Shaping a minibinder against a blue copper protein

Our starting design is a helical minibinder of 93 residues that rests mainly on its second helix against the loops of its target, a blue (type 1) copper domain-containing protein from an Actinomycetes bacterium.

Target sequence: MKKQILTTSIAALFLASCGGSGTSAPTVTLPANATVITAVSGLRLDAKAYGPVPAGDVLLGYTNADSMRHTLIISKDDVKVPNFKLVVAQKGSTDSATVNLEKGVYTVLCDIPGHGNMNATLTVE

Starting binder: QLSFRELFERFAEEALDEFLAEMRGRLSYSRETYRDMLNTYRSVVEQALEEGGRPISLEEIIERAGMAPEHQEDFRTLIRYFRRRVRRYRRQQ

Co-folded model of the target and the binder:
Amino acid sequence: MKKQILTTSIAALFLASCGGSGTSAPTVTLPANATVITAVSGLRLDAKAYGPVPAGDVLLGYTNADSMRHTLIISKDDVKVPNFKLVVAQKGSTDSATVNLEKGVYTVLCDIPGHGNMNATLTVE
Amino acid sequence: QLSFRELFERFAEEALDEFLAEMRGRLSYSRETYRDMLNTYRSVVEQALEEGGRPISLEEIIERAGMAPEHQEDFRTLIRYFRRRVRRYRRQQ
Repeated sequence: MKKQILTTSIAALFLASCGGSGTSAPTVTLPANATVITAVSGLRLDAKAYGPVPAGDVLLGYTNADSMRHTLIISKDDVKVPNFKLVVAQKGSTDSATVNLEKGVYTVLCDIPGHGNMNATLTVE
Repeated sequence: QLSFRELFERFAEEALDEFLAEMRGRLSYSRETYRDMLNTYRSVVEQALEEGGRPISLEEIIERAGMAPEHQEDFRTLIRYFRRRVRRYRRQQ
């Protein structure tokens, strides 16, 4: 069964298929040049510090290795960076976006209530 | 004799529905956010059970979740609705 086919073996054959439910699936791959942050079990990010990354347009990727929904926002000095939020709804989900950041040390964090320990620094220089 | 996970899977959405119905007009967050709070509760309890299974108090749950003060009343209330739903089930066995 292969329309753009679905669920089978993958190597070369992943090229054409979409599967039985008939809906477009989101891609699970992140851009190769993204700074990747991963939500992991235990209500944590996979590191406590990310970067350094060059100031300007920063491409962040977010992936979910946990079963719960997680978000990612950025703050500096308790001020949220506007117009940026990533969401990974379930295990294996990914999201990415570019955000313009000046030089500085930021906090990246999940903003779901009760996930306050899901934070890390992002150094932009 | 359902495990905590089985009780949660069976009754969490019902408890959420009851909470949303009774708190209508006073809700600060979306249904999705309240579900996230219940799932945080599940995660904390399951982790405590893996650590040795001693009973964990509501205050310990709030502390381990890192629940900010402004969310704590809704979090406690959601947990009470879930626990009430479980108690109702147990009385009917």

All structures and effects here come from computation, with nothing measured by experiment. Along binder helix 2, E32 and D36 form salt bridges with target R69, and D36 also lies against target I112. Binder T33 and M37 meet target P113, as do loop residue M67 and H71 of helix 4. Binder M67 and T40 both touch target G114, and T40 also hydrogen-bonds to target H115. Each round makes one substitution in the current lead, the best binder so far.

True or false: T40L would cost the binder some of its binding? False; the predicted gain is large. The threonine's contact and hydrogen bond with target H115 disappear, leaving leucine against target G114. Glycine has no side chain, so its exposed backbone may offer a surface that leucine covers well. T40L becomes the current lead.

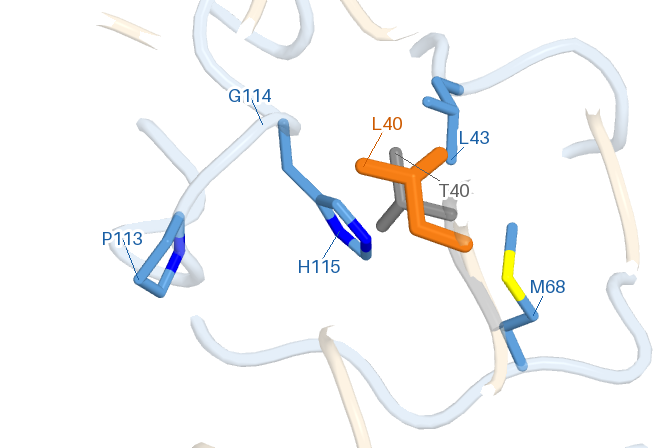
T40L beside target L43, M68, P113, G114 and H115, with the old side chain gray, the new one orange and target residues blue. Here and below, any dashes link polar atoms that lie close in one sampled model; the discussion ignores those that don't recur across predictions.

Is it true, as a colleague thinks, that G66S binds more poorly than the current lead? No, predicted binding is comparable. Glycine and serine in this binder loop both merely graze target G114, so the added hydroxyl seems to have little to work with. We keep glycine.

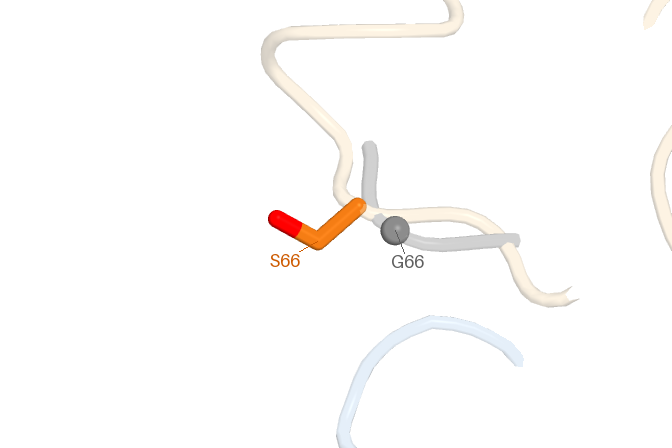
G66S, with no target residue close enough to be drawn.

Could L40M cost the binder some of its grip? Yes, the modelled grip loosens. Yet methionine adds target H115 to the G114 contact, while binder N39 and A65 settle against target M68 and G114, respectively. More contact need not mean a better fit; perhaps the flexible methionine sits less snugly than branched leucine, which stays.

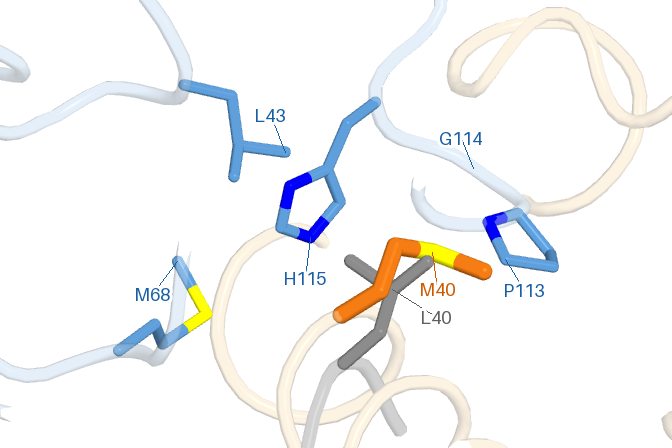
L40M among target L43, M68, P113, G114 and H115.

Gain, loss or no change from D36E? A large predicted loss. Aspartate pairs with target R69 and lies against I112, but the glutamate variant cannot be placed on the target with confidence. Since the charge is the same, the likely trouble is the extra carbon in a spot that demands a short reach. D36 stays.

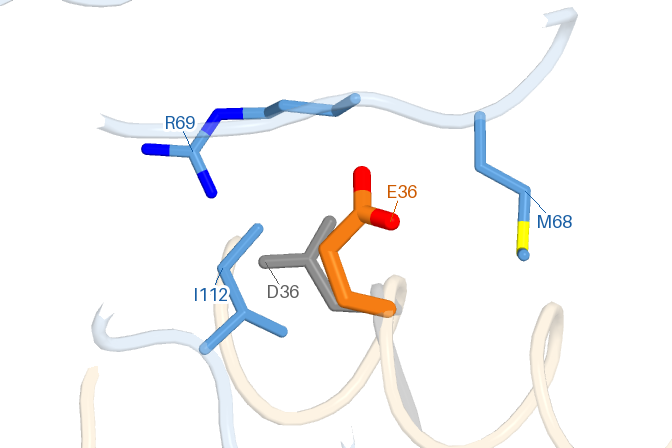
D36E laid onto the earlier design's pose, near target M68, R69 and I112.

For binding, is M37E an upgrade or a downgrade? A steep downgrade in the prediction. Methionine on helix 2 rests against the nonpolar ring of target P113, whereas glutamate leaves the binding arrangement uncertain. Burying a charge against that ring would presumably be costly, and we retain M37.

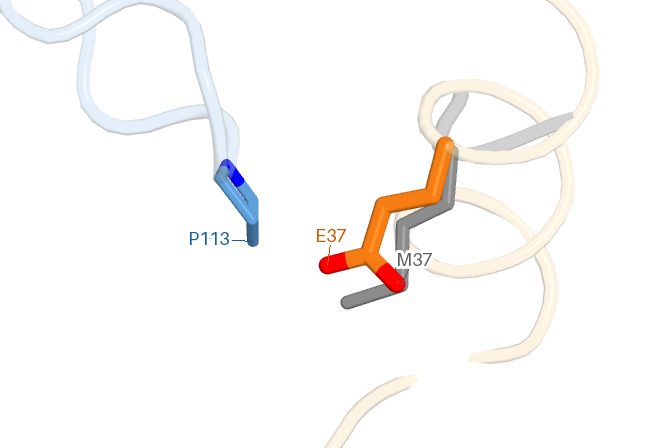
M37E laid onto the earlier design's pose, beside target P113.

True or false: S43F would weaken binding? False; the binder is predicted to gain. The small serine on helix 2 only brushes target M68, while phenylalanine spreads across target G42, L43 and M68. A broad aromatic ring appears well suited to this largely nonpolar patch. S43F joins T40L in the current lead.

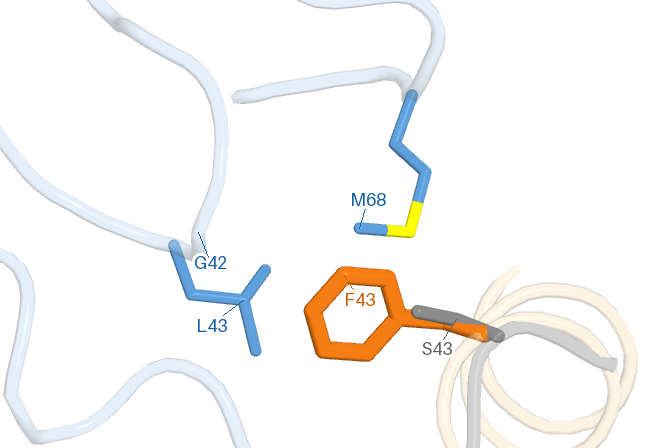
S43F facing target G42, L43 and M68.

Is my colleague correct that M67Y binds more poorly than the current lead? Yes, much more poorly, according to the model. Tyrosine keeps the methionine's contact with target P113 and even hydrogen-bonds to its backbone. However, binder T33 and M37 both lose touch with that proline. The bulky ring may win its own bond by displacing its neighbors, so M67 remains.

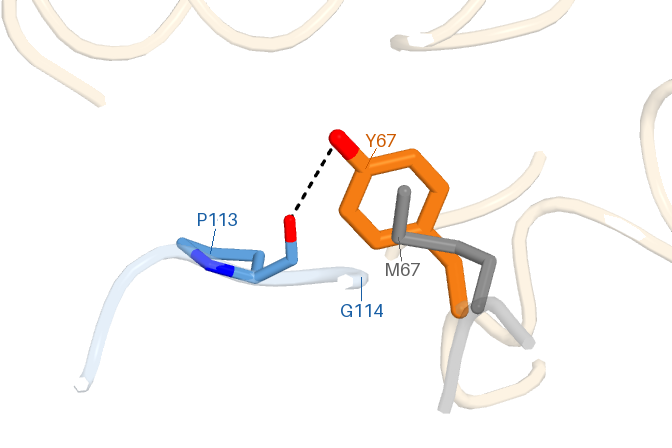
M67Y next to target P113 and G114.

Could A65L loosen the binder's hold? Yes, the computed hold is weaker. Alanine on helix 3 just skims target G114, and leucine only skims G114 and target L43. Binder L40 gains contact with target L43 and H115, while binder M67 leaves target P113. Leucine may shift the interface without seating itself, and we set it aside.

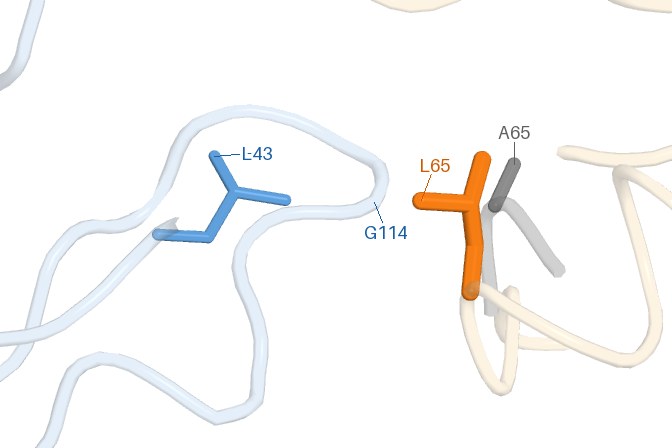
A65L near target L43 and G114.

Gain, loss or no change from A65V? A predicted gain. Valine turns the alanine's glancing contact into real packing on target G114, suggesting that a compact, branched side chain fits this gap. Binder M67 leaves target P113 here too, so that loss alone cannot explain the result with leucine. A65V is carried into the current lead.

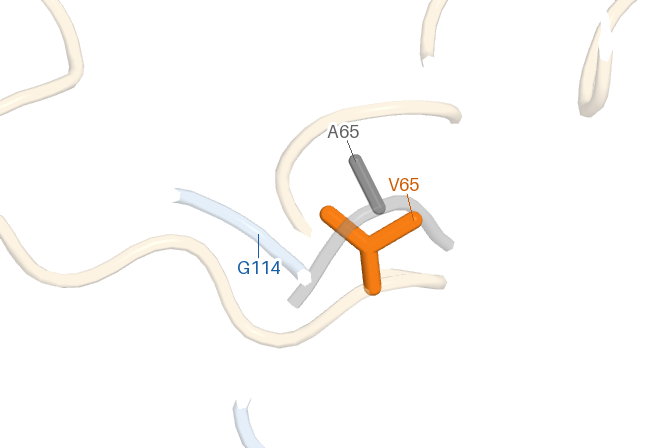
A65V beside target G114, with the old binder laid onto the new pose.

Is L40V an upgrade or a downgrade? The model calls it a downgrade. Where leucine presses on target G114, valine only brushes target M68, P113, G114 and H115, and binder N39 slips off M68, which it touches in the current lead. Valine is probably too short here. With methionine also falling behind, shape seems to matter as well as hydrophobicity, and L40 stays.

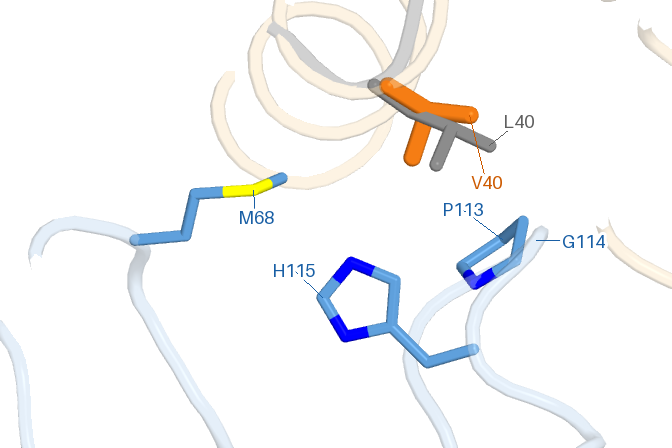
L40V near target M68, P113, G114 and H115, with the old binder laid onto the new pose.

True or false: E50R would cost some binding? False; predicted binding is retained. Neither side chain at this helix 2 position makes lasting contact with the target, which likely explains why reversing the charge matters so little. We keep E50.

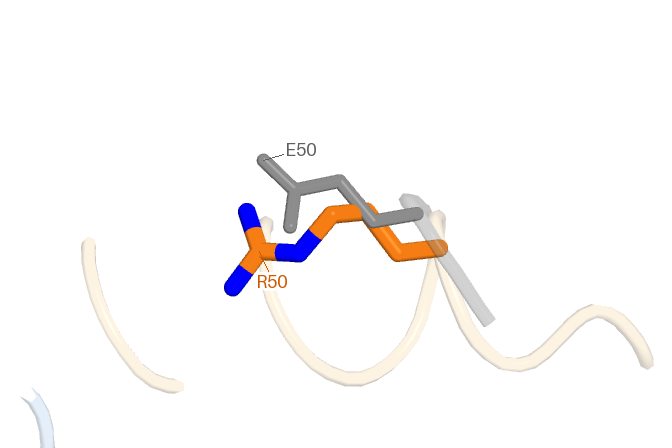
E50R, with no target residue near enough to be shown.

Would you agree with a colleague who expects N39D to bind more poorly? The prediction does not; binding is comparable. Asparagine and aspartate are similar in shape, and both lie against target M68 from helix 2. That contact apparently tolerates a negative charge, and the current lead is unchanged.

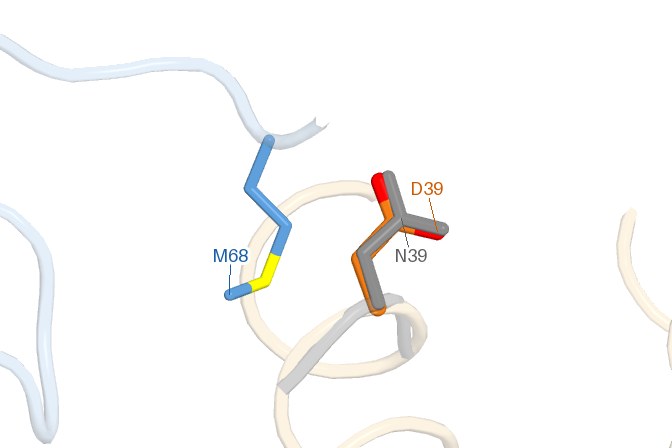
N39D against target M68.

Could A21R cost the binder some grip? No, the modelled grip stays about as before. On helix 1, neither alanine nor the long, charged arginine finds a steady partner on the target. The position seems to lie outside the interface, and A21 remains.

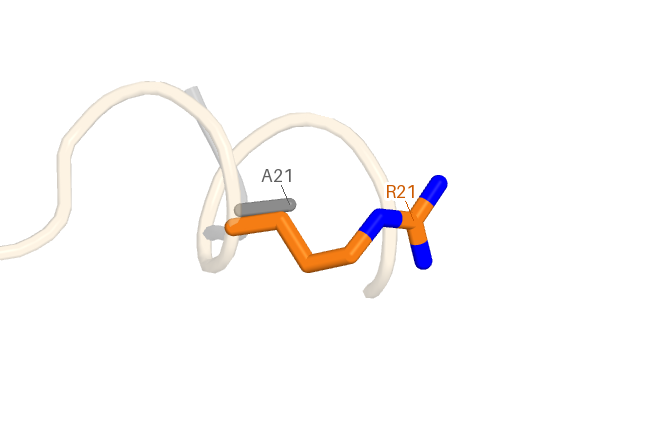
A21R, with no target residue within drawing range.

Gain, loss or no change from N39M? Essentially no predicted change. Methionine meets target M68 just as asparagine does. Pairing two nonpolar side chains might sound attractive, but amide, acid and methionine all fare alike here, suggesting an undemanding contact. We stay with N39.

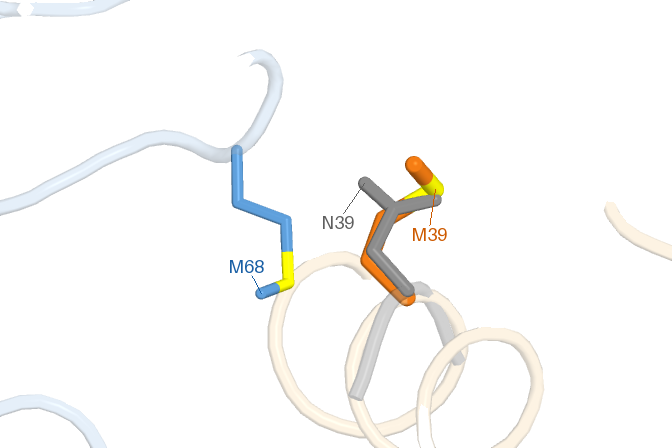
N39M alongside target M68.

Is E32D an upgrade or a downgrade? Neither; it is computed to be a sideways move. Glutamate lies along target R69 and forms a salt bridge with it, while the shorter aspartate hardly reaches it. This bridge seems to add little, perhaps because binder D36 already pairs with the arginine. E32 is kept.

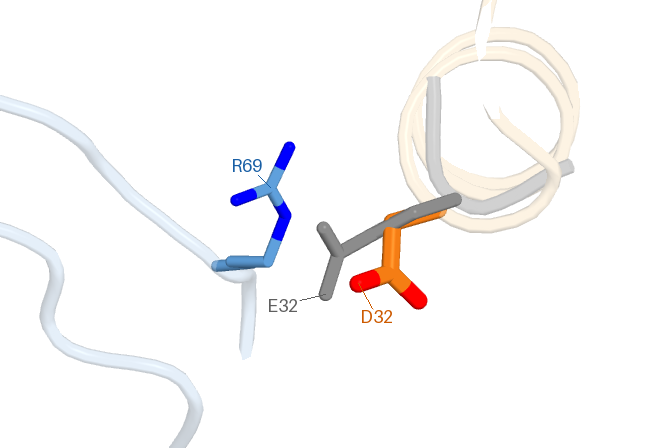
E32D near target R69.

True or false: F43L would cost the binder some binding? True, predicted binding drops. The binder's new leucine still meets target L43 and M68 but misses G42, and binder N39 loses target M68. Leucine apparently covers less of the patch than the flat ring does, so F43 stays.

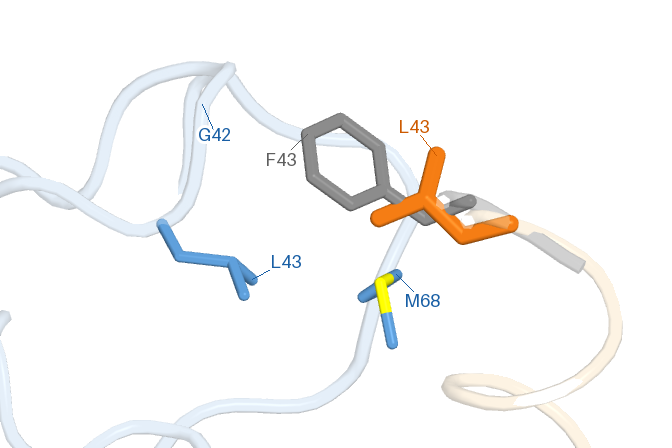
F43L opposite target G42, L43 and M68.

Is it true, as my colleague suspects, that F43A binds more poorly than the current lead? Yes, the prediction agrees. Alanine keeps only target M68, giving up target G42 and L43, and binder N39 again leaves M68. Serine, leucine and alanine each trail phenylalanine, which points to the value of a broad side chain. We retain F43.

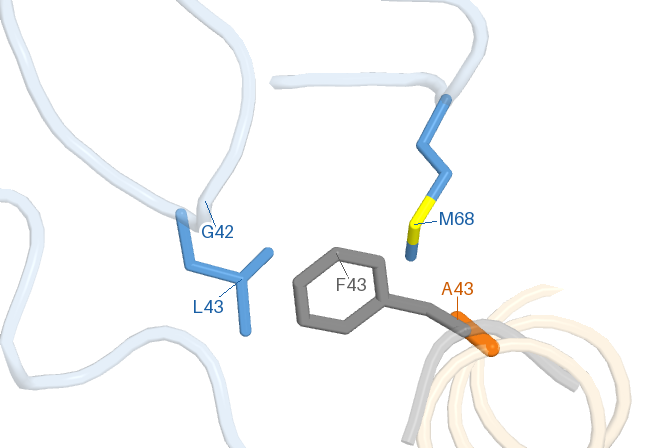
F43A with target G42, L43 and M68.

Could E32Q loosen the grip? No, the expected grip is much the same. Glutamine still lies along target R69 but cannot form the salt bridge, and binder N39 loses target M68. As with aspartate, the bridge from this position looks dispensable. The current lead stands.

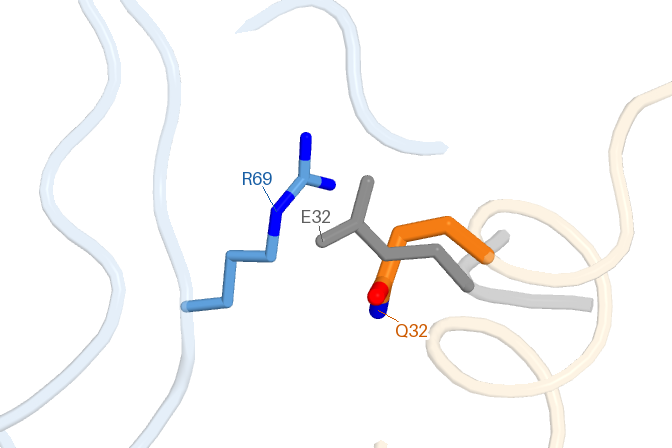
E32Q beside target R69.

The best design overall is T40L+S43F+A65V, with a confidently modelled interface and far better predicted binding than the start.

Final binder: QLSFRELFERFAEEALDEFLAEMRGRLSYSRETYRDMLNLYRFVVEQALEEGGRPISLEEIIERVGMAPEHQEDFRTLIRYFRRRVRRYRRQQ

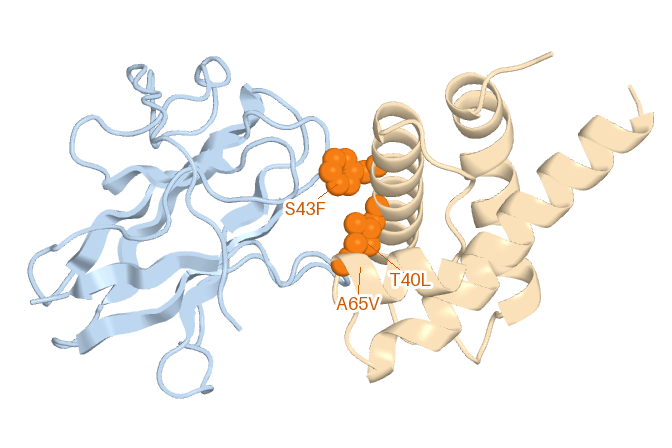
The whole final complex, with the target pale blue, the binder pale orange and the side chains that differ from the start as orange spheres.

What, then, does this target want from a binder? The predictions favor well-fitted nonpolar side chains over its loops, together with one short acid. They favor leucine at binder position 40 and valine at 65 against target G114, and phenylalanine at binder position 43 across target G42, L43 and M68. They also favor keeping binder D36 paired with target R69 and binder M37 against target P113, a proline also touched by the untested binder residues T33 and H71.

The same predictions argue against lengthening the binder's acid at 36, placing a negative charge at 37, using methionine or valine at 40, shrinking the side chain at 43, or introducing leucine at 65 or tyrosine at 67. Binder positions 21, 32, 39, 50 and 66 tolerate the substitutions tried. On this surface, computed binding appears to depend more on side chains of fitting size and shape than on extra contacts or hydrogen bonds.